Client: My target is a Paenibacillus molybdenum cofactor guanylyltransferase, or possibly one domain of it: MMTGVILAGGLNRRMDGKLKALLQIGEEPLLLKQLLEMSLLCKQVLIVTNVADALSPVVERFRELYHGEMDIHYIHDRFVQAGPLGGLHAACLTKLESLMWVVGCDMPLVSAAAAKAMGERCLEAGCKAVIPVIEGRVHPLHGIYSPLVGAAAGDLLTQGNHRLMGLLDQIDWIAVEQDFFMEKGISVEFVMNLNTPEAYLKFLTGY

My starting nanobody is: DVQLQASGGGSVQAGGSLRLSCVASQNLSSSRNVGWYRQVPGSQRERVALIENGSISYAGSVEGRFTISRDNAKNSIYLQMNNLKPEDSAVYYCRAIWGYLYWGQGTQVTVSS

Where does it sit?

Consultant: It lies along the target's Asp169 to Glu177 stretch, which includes a strand, and reaches loop residues Gly136 and Val138. All three CDRs take part, as does framework Tyr37. Numbering is sequential along each chain, so here residues below 114 are the binder's and higher ones the target's. All structures and binding outcomes are computed estimates, not measurements.

Client: In CDR3, Tyr100 only grazes target Met165. What does Y100Q do?

Consultant: It is predicted to be advantageous, so this variant becomes the parent, the design we build on. Gln100 grazes Met165 too, leaving the gain unexplained.

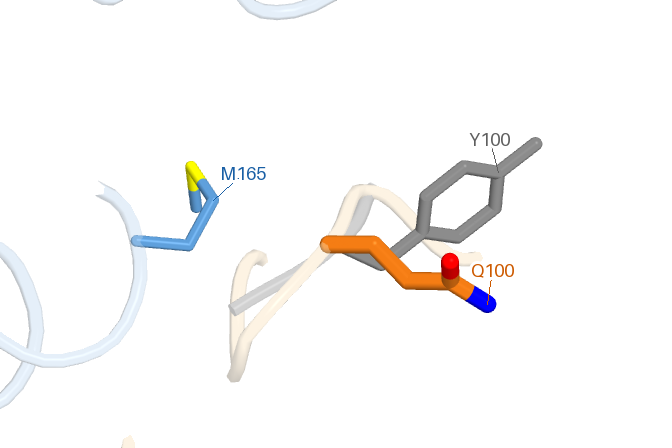
Y100Q beside target Met165, with the old side chain gray, the new one orange and the target blue. The close-ups each come from a single predicted structure, whose polar contacts are dashed; only those that persist from model to model count as bonds in the text.

Client: And R32H/I97L/G99W? CDR1's Arg32 hydrogen-bonds to the Asp169 and Ile171 backbones, packs against Ile171 and salt-bridges Asp172. In CDR3, Ile97 rests on Val138 and Trp173, and Gly99's backbone bonds to Asp169.

Consultant: Predicted affinity decreases sharply, and no reliable pose emerges. Three contacting residues change together, so none can be singled out.

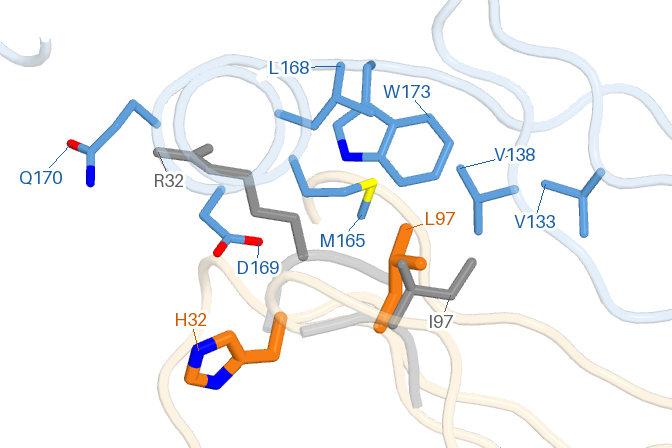
I97L and R32H overlaid on the parent's pose, near target Val138, Asp169 and Trp173.

Client: What about R32H/N33S, where Asn33 just brushes Trp173 and Ala175?

Consultant: It badly underperforms in silico, again without a convincing placement. Suspicion falls on the shared R32H.

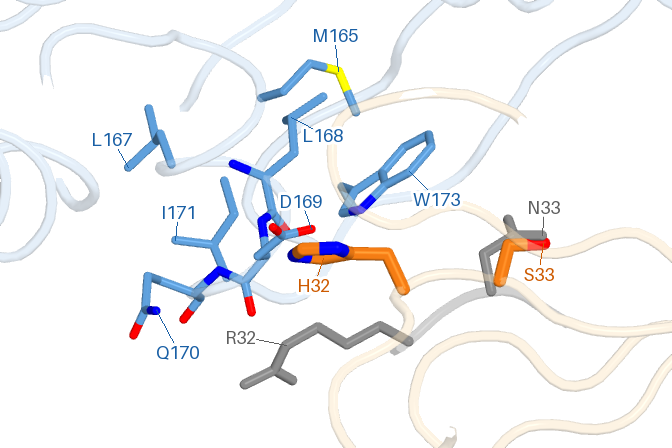
R32H/N33S overlaid on the parent's pose, near target Asp169, Ile171 and Trp173.

Client: Take W98Y/G99W/L101I, in CDR3. Trp98 skims Asp169, Gly99 bonds to it, and Leu101 lies against Gly136.

Consultant: This variant is superior by the score and becomes the parent. Trp99 and Ile101 form backbone-to-backbone hydrogen bonds with Val138 and Gly136 respectively, Ile101 packs against Val133 and Gly136, and Tyr98 grazes Val138 and Met165. That pairing may outweigh the loss of Arg32's contacts with Ile171 and Tyr37's bond to Glu177.

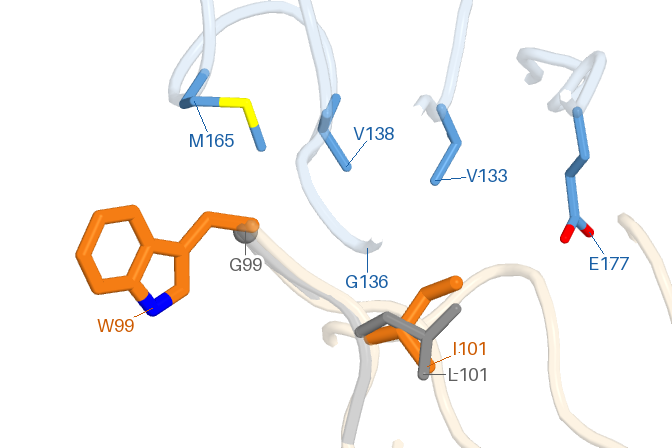
L101I and G99W near target Val133, Gly136 and Val138, with the old binder overlaid on the new pose.

Client: Arg32 now holds Asp169's backbone and Asp172's side chain. What happens with R32H alone?

Consultant: It is predicted to be severely damaging, with no dependable pose. Histidine is shorter and mostly neutral, so it probably serves these oxygen atoms poorly.

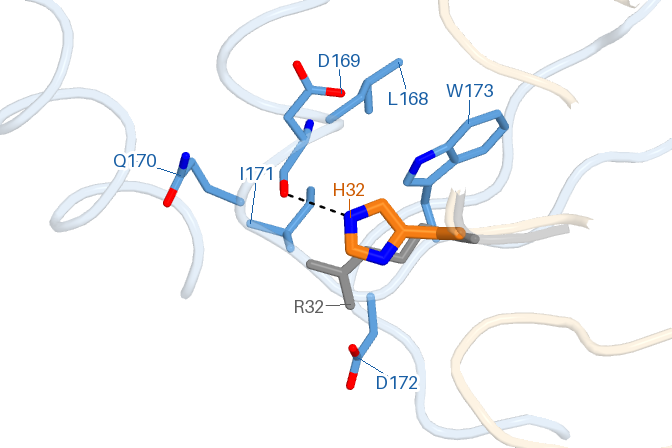
R32H near target Asp169, Ile171 and Asp172.

Client: And S30R/R32H, given that CDR1's Ser30 hardly reaches Asp169?

Consultant: The pair is far inferior by the score and cannot be placed with confidence. R32H could account for that, so we learn little about Arg30.

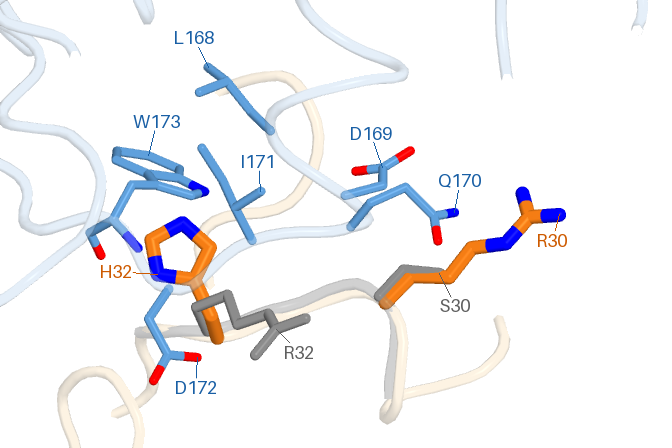
S30R/R32H overlaid on the parent's pose, near target Asp169 and Asp172.

Client: In CDR2, Asn53 packs against Asp172 and bonds to Trp173's backbone. How does N53S fare?

Consultant: Predicted affinity decreases steeply. Ser53 keeps both contacts, but neighbouring Glu52 loses its bond to Ala175's backbone. Asparagine may help position CDR2 along the strand.

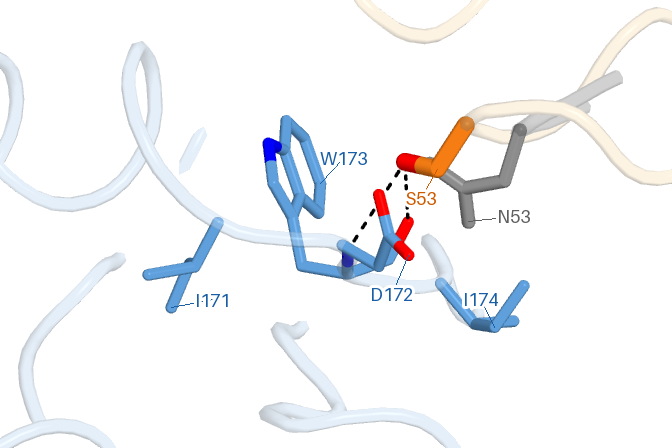
N53S near target Asp172, Trp173 and Ile174.

Client: Consider R95K/W99N/I101L. CDR3's Arg95 salt-bridges Glu177, while Trp99 and Ile101 pair with the target loop.

Consultant: It is expected to hurt greatly, and no trustworthy pose results. Disturbing the salt bridge and loop pairing together may be too much, though their shares are unclear.

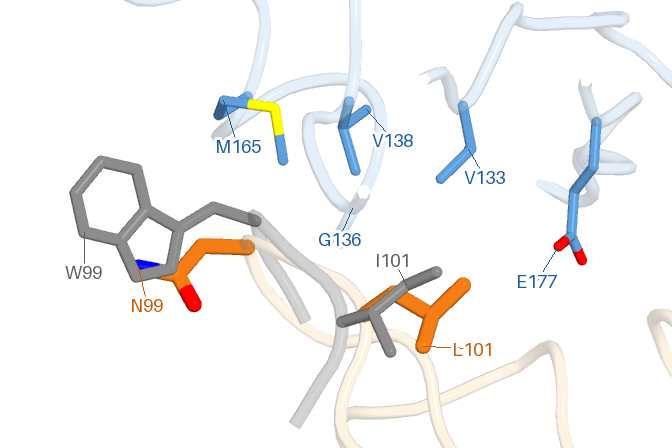
I101L and W99N near target Val133, Gly136 and Val138.

Client: What about W99L alone, at the residue bonded to Val138?

Consultant: It underperforms in silico. Leu99 packs against Met165 but lacks the backbone bond. Tryptophan's bulk may hold the main chain where that bond can form.

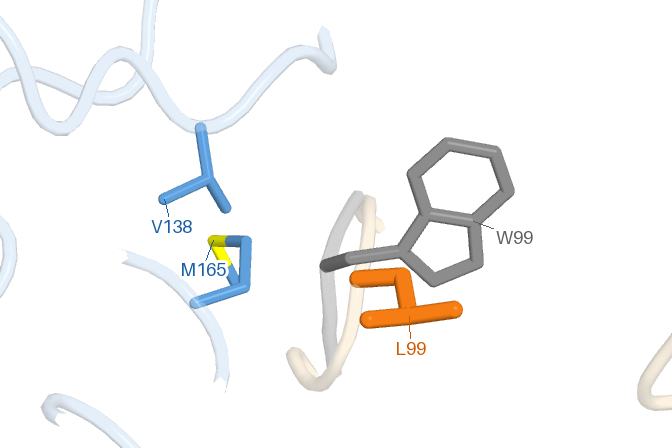
W99L beside target Val138 and Met165.

Client: And S30R/S55K? Ser30 skims Asp169, and CDR2's Ser55 has no lasting target contact.

Consultant: Predicted affinity increases, giving a new parent. Arg30 salt-bridges Asp169, and Arg32 regains its bond to Ile171's backbone. Lys55 makes no stable contact, so the new charge pair is the likelier cause, though it isn't isolated.

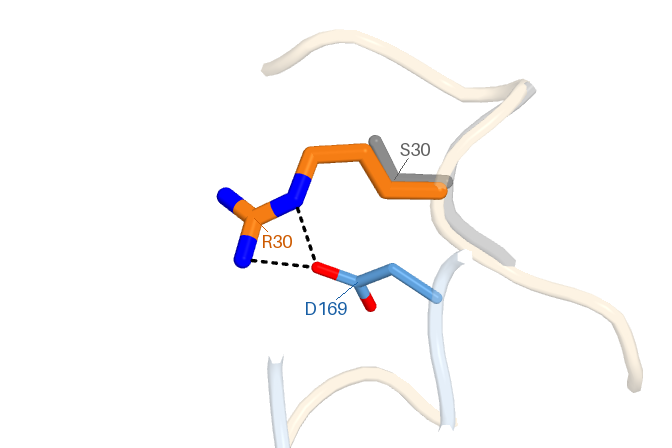
S30R beside target Asp169.

Client: How about R30I/R32Y/Y98L? The arginines engage Asp169, Ile171 and Asp172, while Tyr98 grazes Val138 and Met165.

Consultant: The combination is predicted to be highly damaging, and its placement is uncertain. Removing two positive charges from beside two aspartates is a plausible cause.

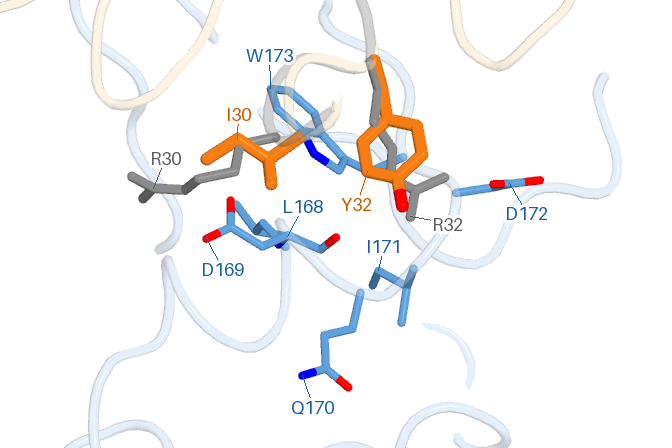
R32Y and R30I overlaid on the parent's pose, near target Asp169 and Asp172.

Client: And R30F/R32Y/N33G, replacing those arginines and Asn33, which brushes Ala175?

Consultant: This variant is much inferior by the score, with no credible pose. Neutral rings cannot make those salt bridges, and glycine may loosen CDR1.

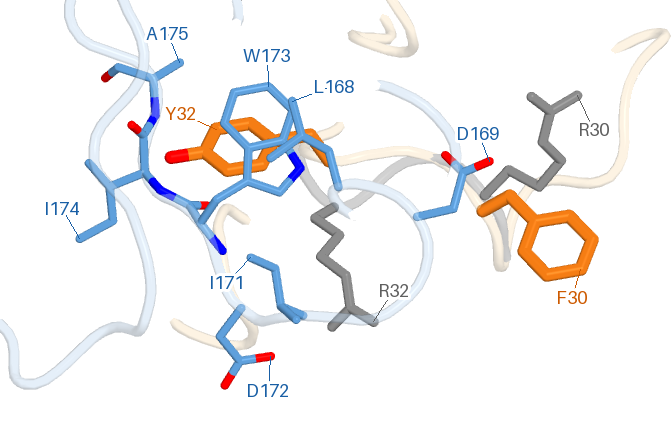
R32Y and R30F overlaid on the parent's pose, near target Asp169, Ile171 and Asp172.

Client: What does R32H do on this parent, where Arg32 contacts Asp169, Ile171 and Asp172?

Consultant: Predicted affinity decreases drastically, and the pose becomes unreliable. Arg30 apparently cannot compensate for histidine here.

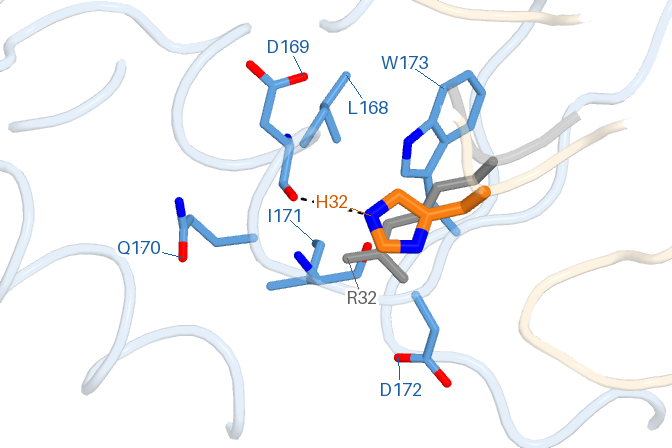
R32H among target Asp169, Ile171 and Asp172.

Client: Consider R32K/I56E/Y98F. Arg32 has those same contacts, CDR2's Ile56 has no persistent one, and Tyr98 grazes Val138 and Met165.

Consultant: It outperforms the parent in silico and replaces it. Lys32 keeps both backbone bonds without the Asp172 salt bridge or Ile171 packing, suggesting that a long, positive hydrogen-bond donor is what matters. Glu56 makes no lasting contact and Phe98 grazes the same residues, so the source of the gain is unclear.

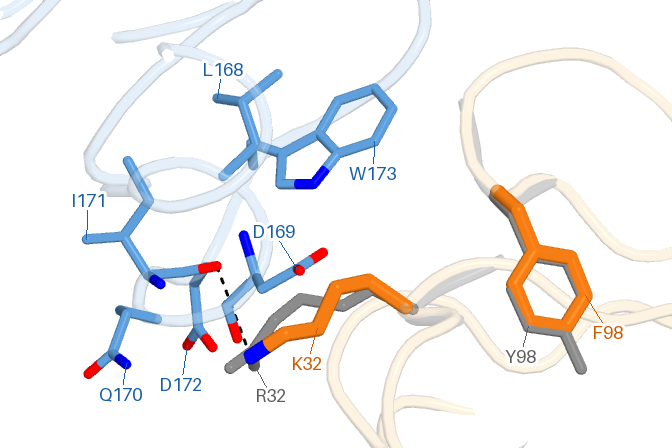
R32K and Y98F, with target Asp169, Ile171 and Asp172.

Client: What of R95K/F98R/I101V? Arg95 pairs with Glu177, Phe98 skims Val138 and Met165, and Ile101 holds Val133 and Gly136.

Consultant: It is expected to hurt considerably. Yet Lys95 keeps the salt bridge, Arg98 adds one to Asp169, and Arg30 now packs against Asp169. Val101 keeps Gly136 but loses Val133, and Glu52's bond to Ala175 disappears. Those losses may outweigh the extra charge pair.

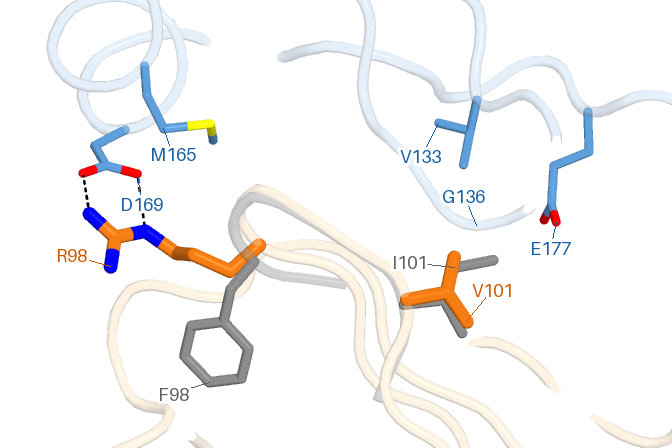
I101V and F98R near target Val133, Gly136 and Asp169.

Client: And R30Q/E52Y/I101T? Arg30 pairs with Asp169, Glu52 packs against Ile174 and bonds to Ala175's backbone, and Ile101 holds Val133 and Gly136.

Consultant: It underperforms heavily in silico, without a well-defined pose. All three CDRs have a contact residue replaced, so blame cannot be assigned.

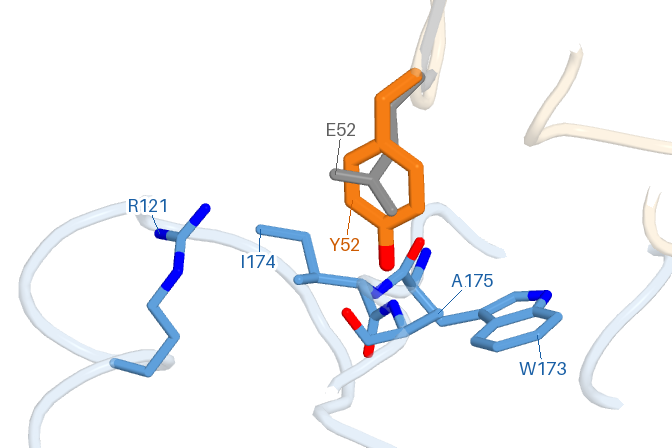
E52Y overlaid on the parent's pose, near target Arg121, Ile174 and Ala175.

Client: What about E52K alone, at that contact with Ile174 and Ala175?

Consultant: It is predicted to be very damaging, leaving no reliable placement. Glutamate can accept a backbone hydrogen bond and lysine cannot. Nearby target Arg121 may also repel the positive charge.

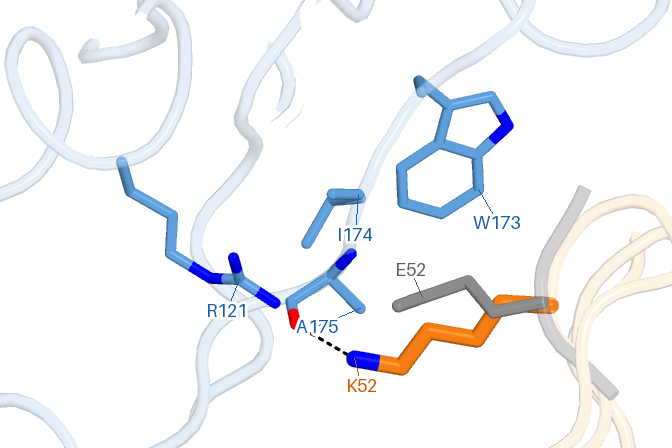
E52K near target Arg121, Ile174 and Ala175.

Client: Which design is best overall?

Consultant: The one carrying S30R/R32K/S55K/I56E/W98F/G99W/Y100Q/L101I, which is far superior to the start by the score and has a confidently predicted interface: DVQLQASGGGSVQAGGSLRLSCVASQNLSRSKNVGWYRQVPGSQRERVALIENGKESYAGSVEGRFTISRDNAKNSIYLQMNNLKPEDSAVYYCRAIFWQIYWGQGTQVTVSS

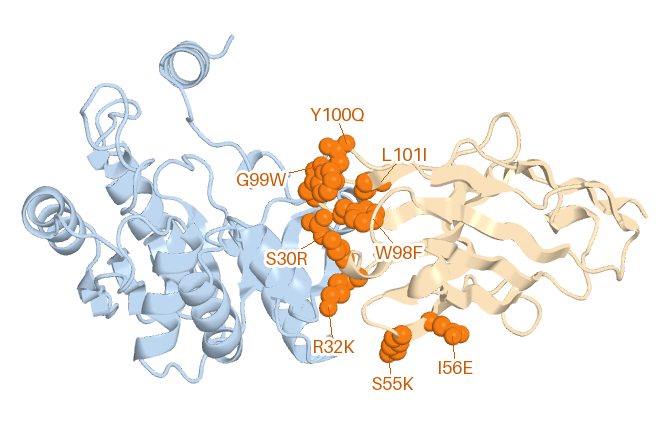
The final complex, with the target pale blue, the binder pale orange and changed side chains as orange spheres.

Client: So what does this target want?

Consultant: The predictions favor hydrogen bonds to its exposed backbone, flanked by salt bridges. In CDR1, that means arginine at 30 facing Asp169, and lysine or arginine at 32 reaching the Asp169 and Ile171 backbones. In CDR2, they favor Glu52 and Asn53 along the Trp173 to Ala175 strand. In CDR3, Arg95 pairs with Glu177, bulky Trp99 bonds to Val138 and packs against Met165, and hydrophobic Ile101 covers Val133 and bonds to Gly136.

They argue against histidine at 32, lysine at 52, serine at 53 and, less strongly, leucine at 99. Tyrosine at 32, lysine at 95 and smaller residues at 101 also look unfavorable, but appear only alongside other changes.